Side-chain substitutions in a minibinder against Atlauavirus glutaredoxin

The starting design is a 70-residue minibinder that lays two helices, joined by a long loop, against a glutaredoxin from Atlauavirus. Every structure and effect on binding here is computed, so treat them as plausible estimates rather than measurements.

Target sequence: MYTLYSKLNCSHCKAIENVFDLKNIPYTKKTLGLDFTKVEFMEQFGRTTFPRVVSNEGVVLGGASETVKILKEQGIL

Starting binder: DEEIEKKERKVKENKRLIREMKENPRSAFSFDDDDGSSGAAAIAATREFIRILNEIIDEVEAEIKAAKSR

Predicted starting complex, target first:
């Protein structure tokens, strides 16, 4: 199970969300301004891009490309 | 049926999103959408994401085709 940190009007965020749906990967989506603040995002991830994907164990997989690459290597995707 | 239709809609949406990301590869970035200074790295990351997305889309389309053939 993963946590997807996303924002509105984010093509990369929606594309990876759809991938998780298509592959039946369980996840929770958190949305900037609804579930967390700009300050909270920067404190957790630093000054970086959307999306961010984190495992339940707290391992940050990275952004969209890093996440899909890792999960394909693990056979999850 | 409903599960196949959901998958088809998400595949179609991801194909549209790929076109948007090709046209504006920086669309998913930080709070300052005009960071500018990271343009080349952002474009490279987006291209890699698109490459992997296309692979996943091909796999899902094959799964849909197989499901329809049963």
């Amino acid at each position: 199970m993963y946590t997807l940190y996303s924002k509105l009007n984010c093509s990369h965020c929606k594309a990876i969300e759809n991938v998780f749906d298509l592959k039946n990967i369980p996840y929770t989506k958190k949305t900037l301004g609804l579930d967390f603040t700009k300050v909270e995002f920067m404190e957790q991830f630093g000054r970086t891009t959307f999306p961010r994907v984190v495992s339940n164990e707290g391992v940050v997989l990275g952004g969209a490309s890093e996440t899909v690459k890792i999960l394909k290597e693990q056979g999850i995707l | 049926d409903e599960e196949i239709e959901k998958k088809e809609r998400k595949v179609k949406e991801n194909k549209r999103l790929i076109r948007e990301m090709k046209e504006n590869p920086r669309s998913a970035f930080s709070f300052d959408d005009d960071d500018g200074s990271s343009g080349a790295a952002a474009i490279a990351a987006t291209r890699e994401f698109i490459r992997i997305l296309n692979e996943i889309i091909d796999e899902v389309e094959a799964e849909i085709k197989a499901a329809k053939s049963r």

The binder's first helix follows the target helix from S11 to L22. Its second helix sets F49 among target H12, A15, I16, A64, S65 and V68, and offers glutamates to target K23 and K72. The loop reaches target T49 and F50. Each variant is compared with the parent, the best design so far.

There is reason to expect that P25->L, A28->G and R70->Q together strengthen binding. None of the new residues holds a lasting contact, and binder position 28 gives up target H12 and a backbone hydrogen bond to F50. The loop loses other contacts too, while in the second helix A45 gains a backbone hydrogen bond to target S65 and L53 meets target A15. Perhaps a more flexible loop lets that helix settle. This variant becomes the parent.

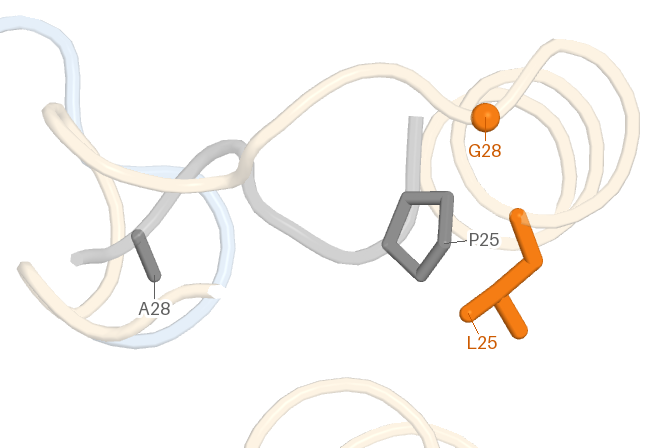
A28->G and P25->L, with the old binder laid onto the new pose and no target residue near enough to draw; close-ups show old side chains gray, new ones orange and target residues blue. These views use one predicted model apiece and draw its polar contacts as dashes; only those that persist from model to model count as bonds in the text.

The modelled grip of the D34->E, A45->T variant neither tightens nor loosens. Binder position 34 trades glancing contacts with target K7 and F50 for one with T49. Position 45 still bonds to target S65 through its backbone, which may explain why the side chain can change. The parent stays.

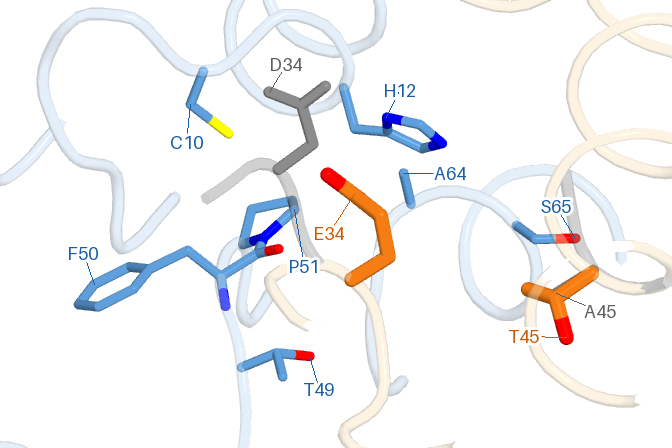
D34->E and A45->T near target H12, T49, F50 and S65, with the old binder laid onto the new pose.

Predicted binding after D1->N and D33->G is tentatively improved. Neither position engages the target before or after, so contacts do not explain the gain. The substitutions remove negative charge, and glycine may free the loop further. Both pass into the parent.

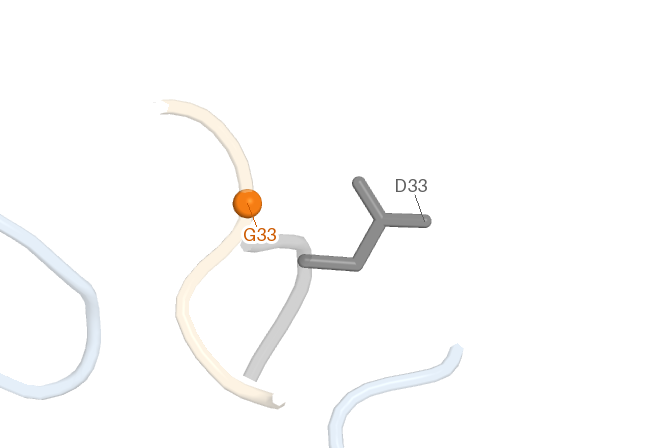
D33->G, with the old binder laid onto the new pose and no target residue near enough to draw.

Taken together, L17->F, I52->L and L53->I appear to disfavor binding strongly in the prediction. The bulkier F17 loses target S11, L52 keeps its predecessor's partners, and I53 shifts from target A15 to V19. Hydrogen bonds from binder N14 to target N18 and from binder A45 to target S65 disappear. A new salt bridge to target K69 notwithstanding, the altered shapes seem to unseat both helices.

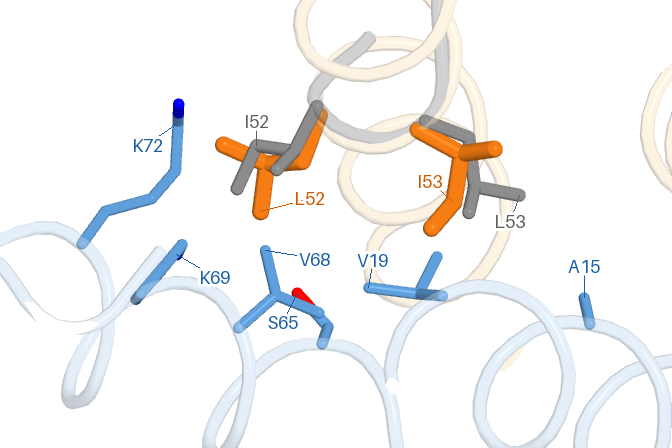
I52->L and L53->I beside target A15, V19, V68, K69 and K72.

With K10->Y and F31->Q, computed binding deteriorates sharply against the parent. Tyrosine still lies along target N18 and L22 but cannot replace the lysine's salt bridge to target D21, and binder K7 and V11 come away from L22. Q31 adds a hydrogen bond to target H12, so the disturbed first helix is the likelier culprit.

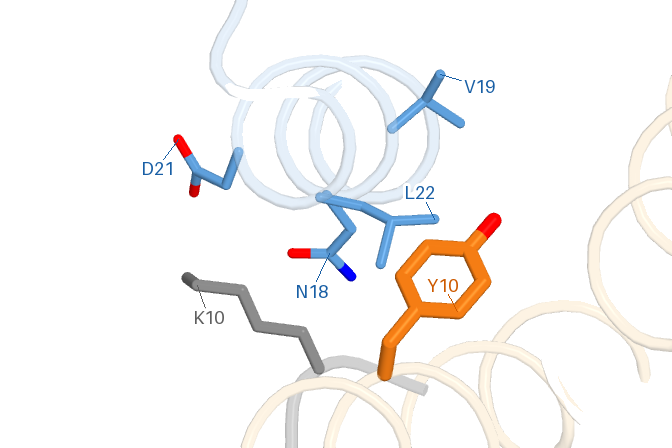
K10->Y beside target N18, V19, D21 and L22.

We can expect A40->P and T46->E to leave binding neither stronger nor weaker. Binder position 40 stays off the interface. Glutamate gives up threonine's close fit against target H12 but preserves the hydrogen bond, which may be enough even though binder L53 also loses target A15. Neither substitution is kept.

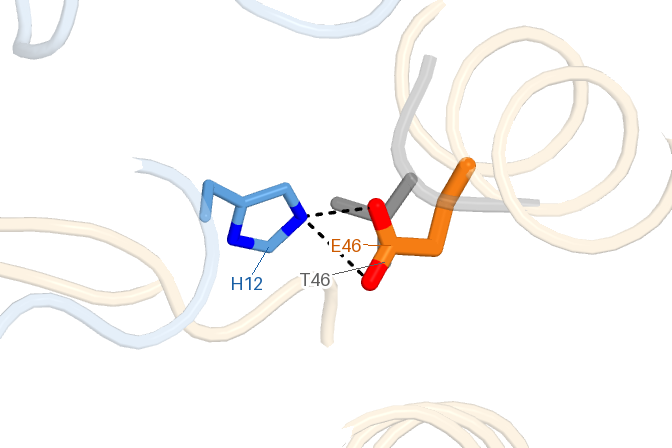
T46->E beside target H12.

The predicted grip of the E20->I, F31->A variant tightens. Both positions actually do less: I20 only grazes target S11, where glutamate made a hydrogen bond, and A31 only brushes target H12, where the ring rested. However, binder D32 now bonds to S11, and binder D35 reaches target T49 and forms a salt bridge with target K7. Removing a ring and a charge plausibly lets the loop present these aspartates. This is the new parent.

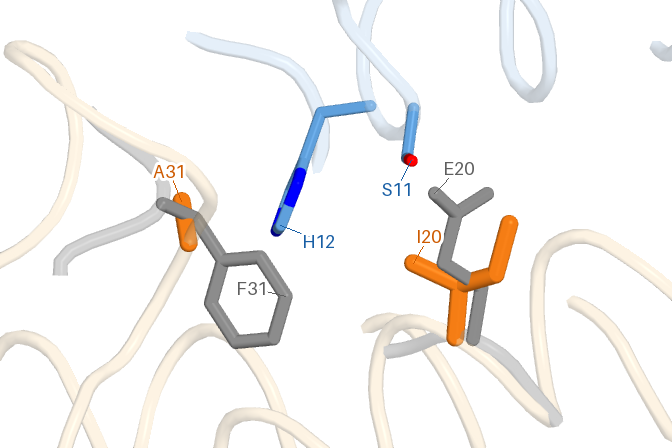
E20->I and F31->A beside target S11 and H12.

Binding after I20->L and V60->Y is, by prediction, greatly reduced. Leucine skims target S11 just as isoleucine did. Tyrosine still meets target L22, but the salt bridges from binder E55 to target K72 and from binder E59 to target K23 break. The large ring may wedge this end of the second helix away.

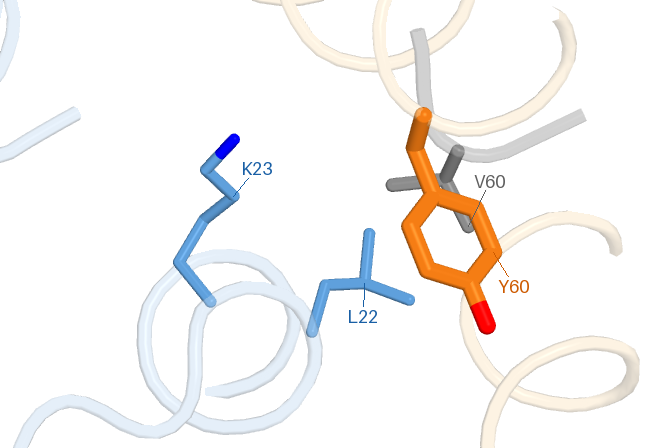
V60->Y beside target L22 and K23.

As a pair, L17->V and E59->D appear to disfavor binding in the model. Valine retains target S11, K14 and A15, although binder K10 and E13 lose contacts with target N18. Aspartate keeps the charge but is a carbon shorter, and the salt bridges to target K23 and K72 dwindle to a brush with K23. Either shortening could be responsible.

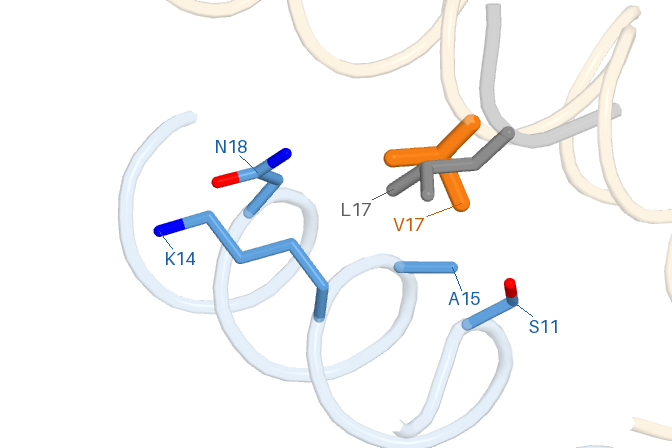
L17->V among target S11, K14, A15 and N18.

With E48->Q, F49->V and E55->F, predicted binding falls far below the parent's. The F49 ring spanned a largely nonpolar hollow between target helices, whereas valine reaches only target H12. F55 leans on target K72 without the former salt bridge. Q48 gains a hydrogen bond to target S65, but that probably cannot pay for an emptied hollow.

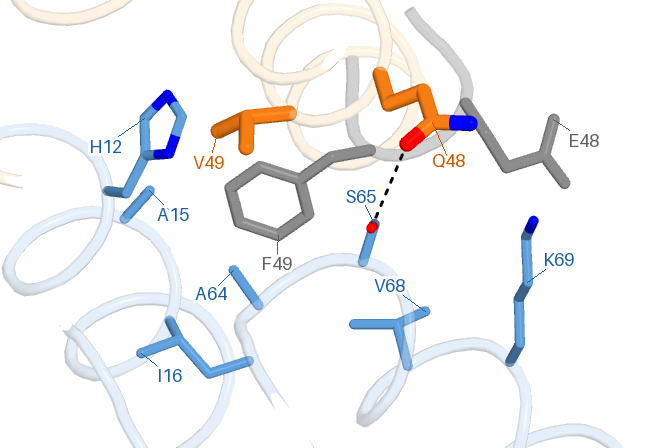
F49->V and E48->Q near target H12, A15, I16, A64, S65 and V68.

The expectation for I20->D and T46->V is weaker binding. Valine resembles threonine in shape but lacks its hydroxyl, so the hydrogen bond to target H12 goes, whereas the tolerated T46->E kept it. D20 makes no lasting contact, and the links from binder D32 to target S11 and binder D35 to target K7 also vanish. Both substitutions may contribute.

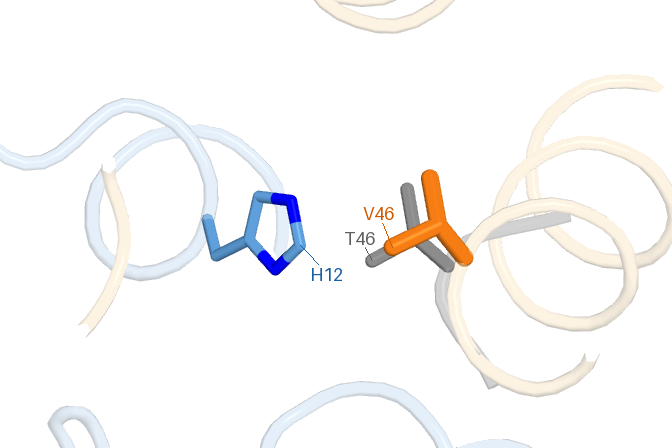
T46->V beside target H12.

The computed grip of the S30->D, E55->Q variant loosens. Neutral glutamine cannot keep the salt bridge to target K72. D30 loses serine's light touch on target H12, and binder D32 bonds to H12 while binder D35 leaves target K7, T49 and F50. The added charge may rearrange an already acidic loop.

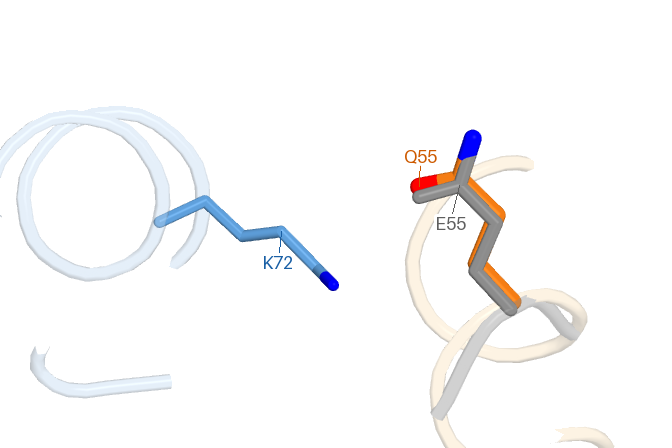
E55->Q beside target K72.

Predicted binding after I52->M, I56->V and E59->Q is tentatively unchanged. Flexible methionine keeps target V68, K69 and K72 and adds S65, while valine keeps target V19 and adds K23. Q59 replaces salt bridges with a hydrogen bond to K23. Set beside E59->D, this hints that reach matters more than charge there, though the other substitutions could be compensating. The parent stays.

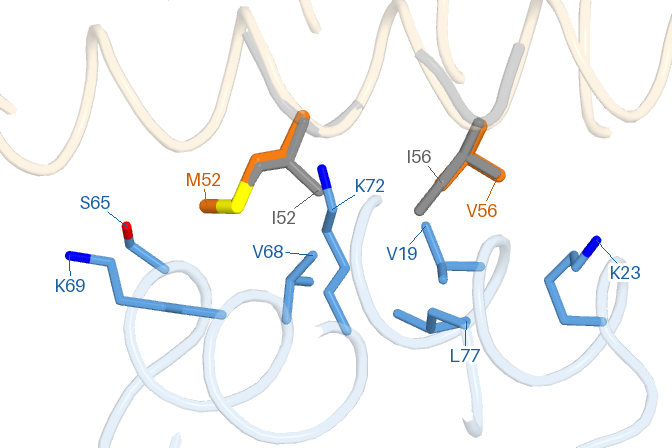
I52->M and I56->V near target V19, K23, S65, V68, K69 and K72.

Together, D32->V and L53->M appear strongly unfavorable for modelled binding. Valine cannot make the aspartate's hydrogen bond to target S11, and binder D35 loses target K7 and F50. Methionine keeps target A15 and extends to V19. Release of the loop is a plausible cause, but L53->I also reached V19 in a poor variant, so crowding there is possible too.

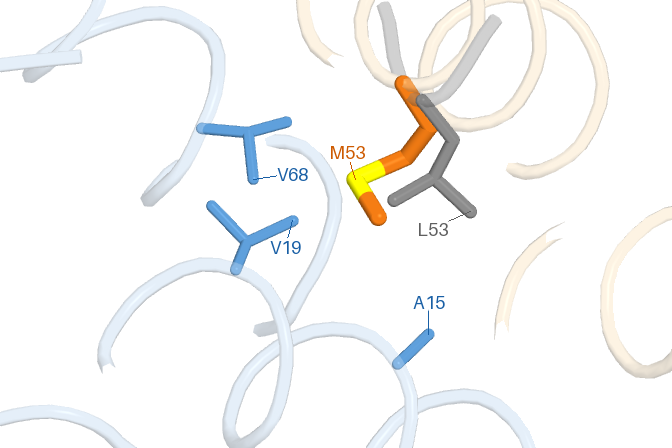
L53->M near target A15, V19 and V68.

With N14->H, F49->L and I52->F, computed binding drops steeply from the parent's. Histidine lies against target N18, V19 and L22 without asparagine's hydrogen bonds to N18 and the A15 backbone. Leucine falls short of target A15, I16 and V68, again suggesting that the hollow needs a larger group. F52 adds target S65, but its own effect cannot be separated.

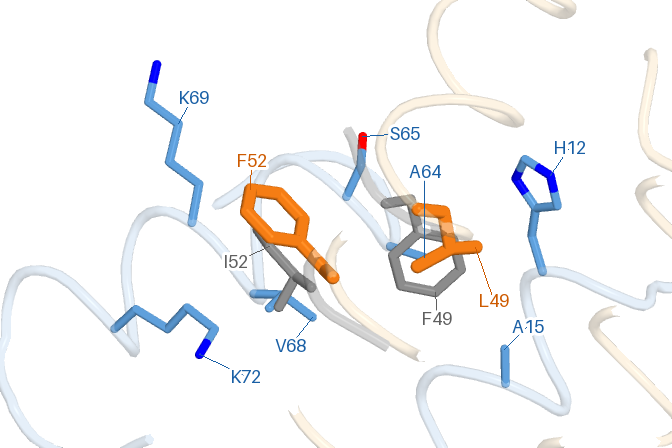
F49->L and I52->F near target H12, A15, A64, S65, V68, K69 and K72.

There is reason to expect much weaker binding from K7->L and E63->I. Binder position 7 still rests on target L22, but isoleucine abandons the glutamate's salt bridge to target K23 and finds no new partner. That loss is the most direct explanation. Binder D35 also releases target K7 and F50, a distant change the local contacts do not explain.

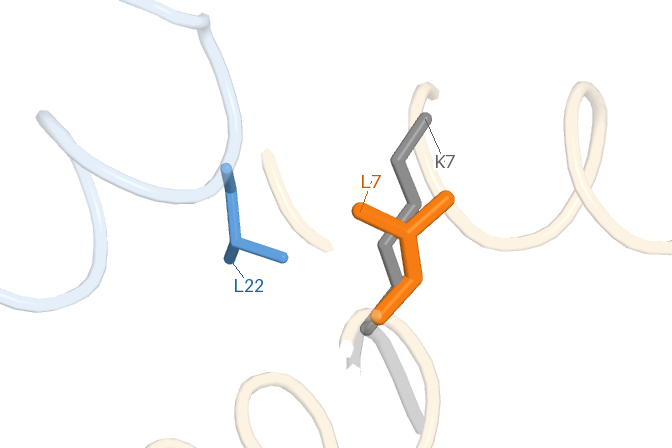
Binder K7->L beside target L22.

The predicted grip of the E13->N, T46->F variant loosens greatly. The shorter N13 loses target K14 and the hydrogen bond to N18. F46 touches target H12 but, like valine, cannot hydrogen bond to it through its side chain. Binder N14 also leaves target A15, and binder D35 loses its salt bridge, suggesting that the disturbance spreads.

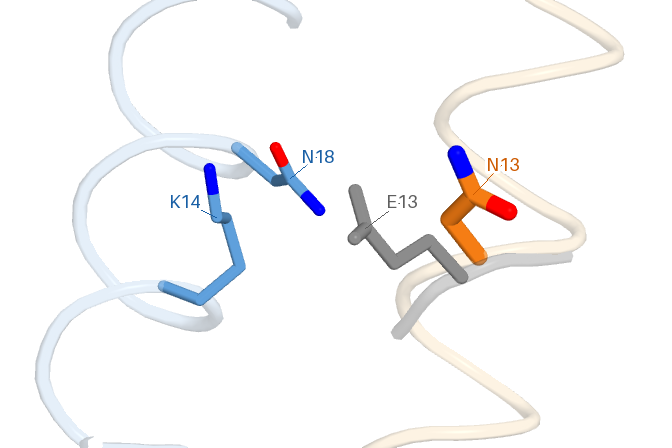
E13->N beside target K14 and N18.

Binding after N14->V and D35->M is provisionally predicted to be reduced. Valine touches target N18 but loses the hydrogen bonds to it and to the A15 backbone. Methionine gives up all of the aspartate's contacts with target K7, T49 and F50. Both sites seem to need polar groups that these side chains lack.

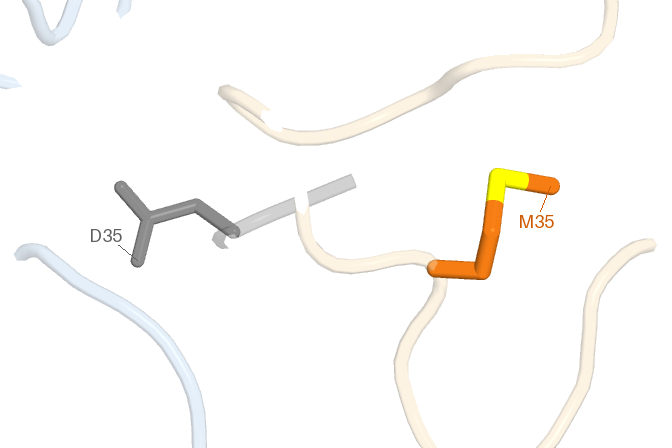
D35->M, with the old binder laid onto the new pose and no target residue near enough to draw.

The best design is therefore the parent formed by E20->I and F31->A, which also carries D1->N, P25->L, A28->G, D33->G and R70->Q. It is predicted to bind far better than the start, with a confidently modelled interface.

Final binder: NEEIEKKERKVKENKRLIRIMKENLRSGFSADGDDGSSGAAAIAATREFIRILNEIIDEVEAEIKAAKSQ

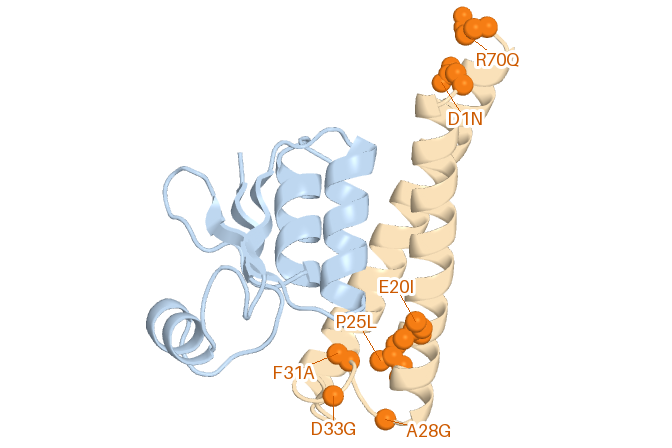
The final complex, with the target pale blue, the binder pale orange and side chains that differ from the start as orange spheres.

Because the substitutions came in groups, what this target wants from each position remains an inference. The predictions favor a nonpolar core built around binder F49, whose ring fills the hollow beside target H12, I16 and V68. Aliphatic side chains surround it: binder L17 and L53 at target A15, I52 at target V68, I56 at target V19, and V11 and V60 at target L22. Methionine at 52 and valine at 56 appear tolerated together. Avoid shrinking F49, and be wary of replacing L53 or adding rings at 17, 52 or 60.

Around this core, the predictions favor well-placed polar groups: binder N14 and E13 for target N18, and a hydrogen-bonding side chain at 46 for target H12. They favor binder K10 opposite target D21, and long acids at 55, 59 and 63 opposite target K72 and K23, with glutamine a possible alternative at 59. In the loop, they favor small residues at 28, 31 and 33, with binder D32 reaching target S11 and binder D35 reaching target K7 and F50. Avoid shortening these polar side chains or trading their hydrogen bonds and salt bridges for nonpolar contact.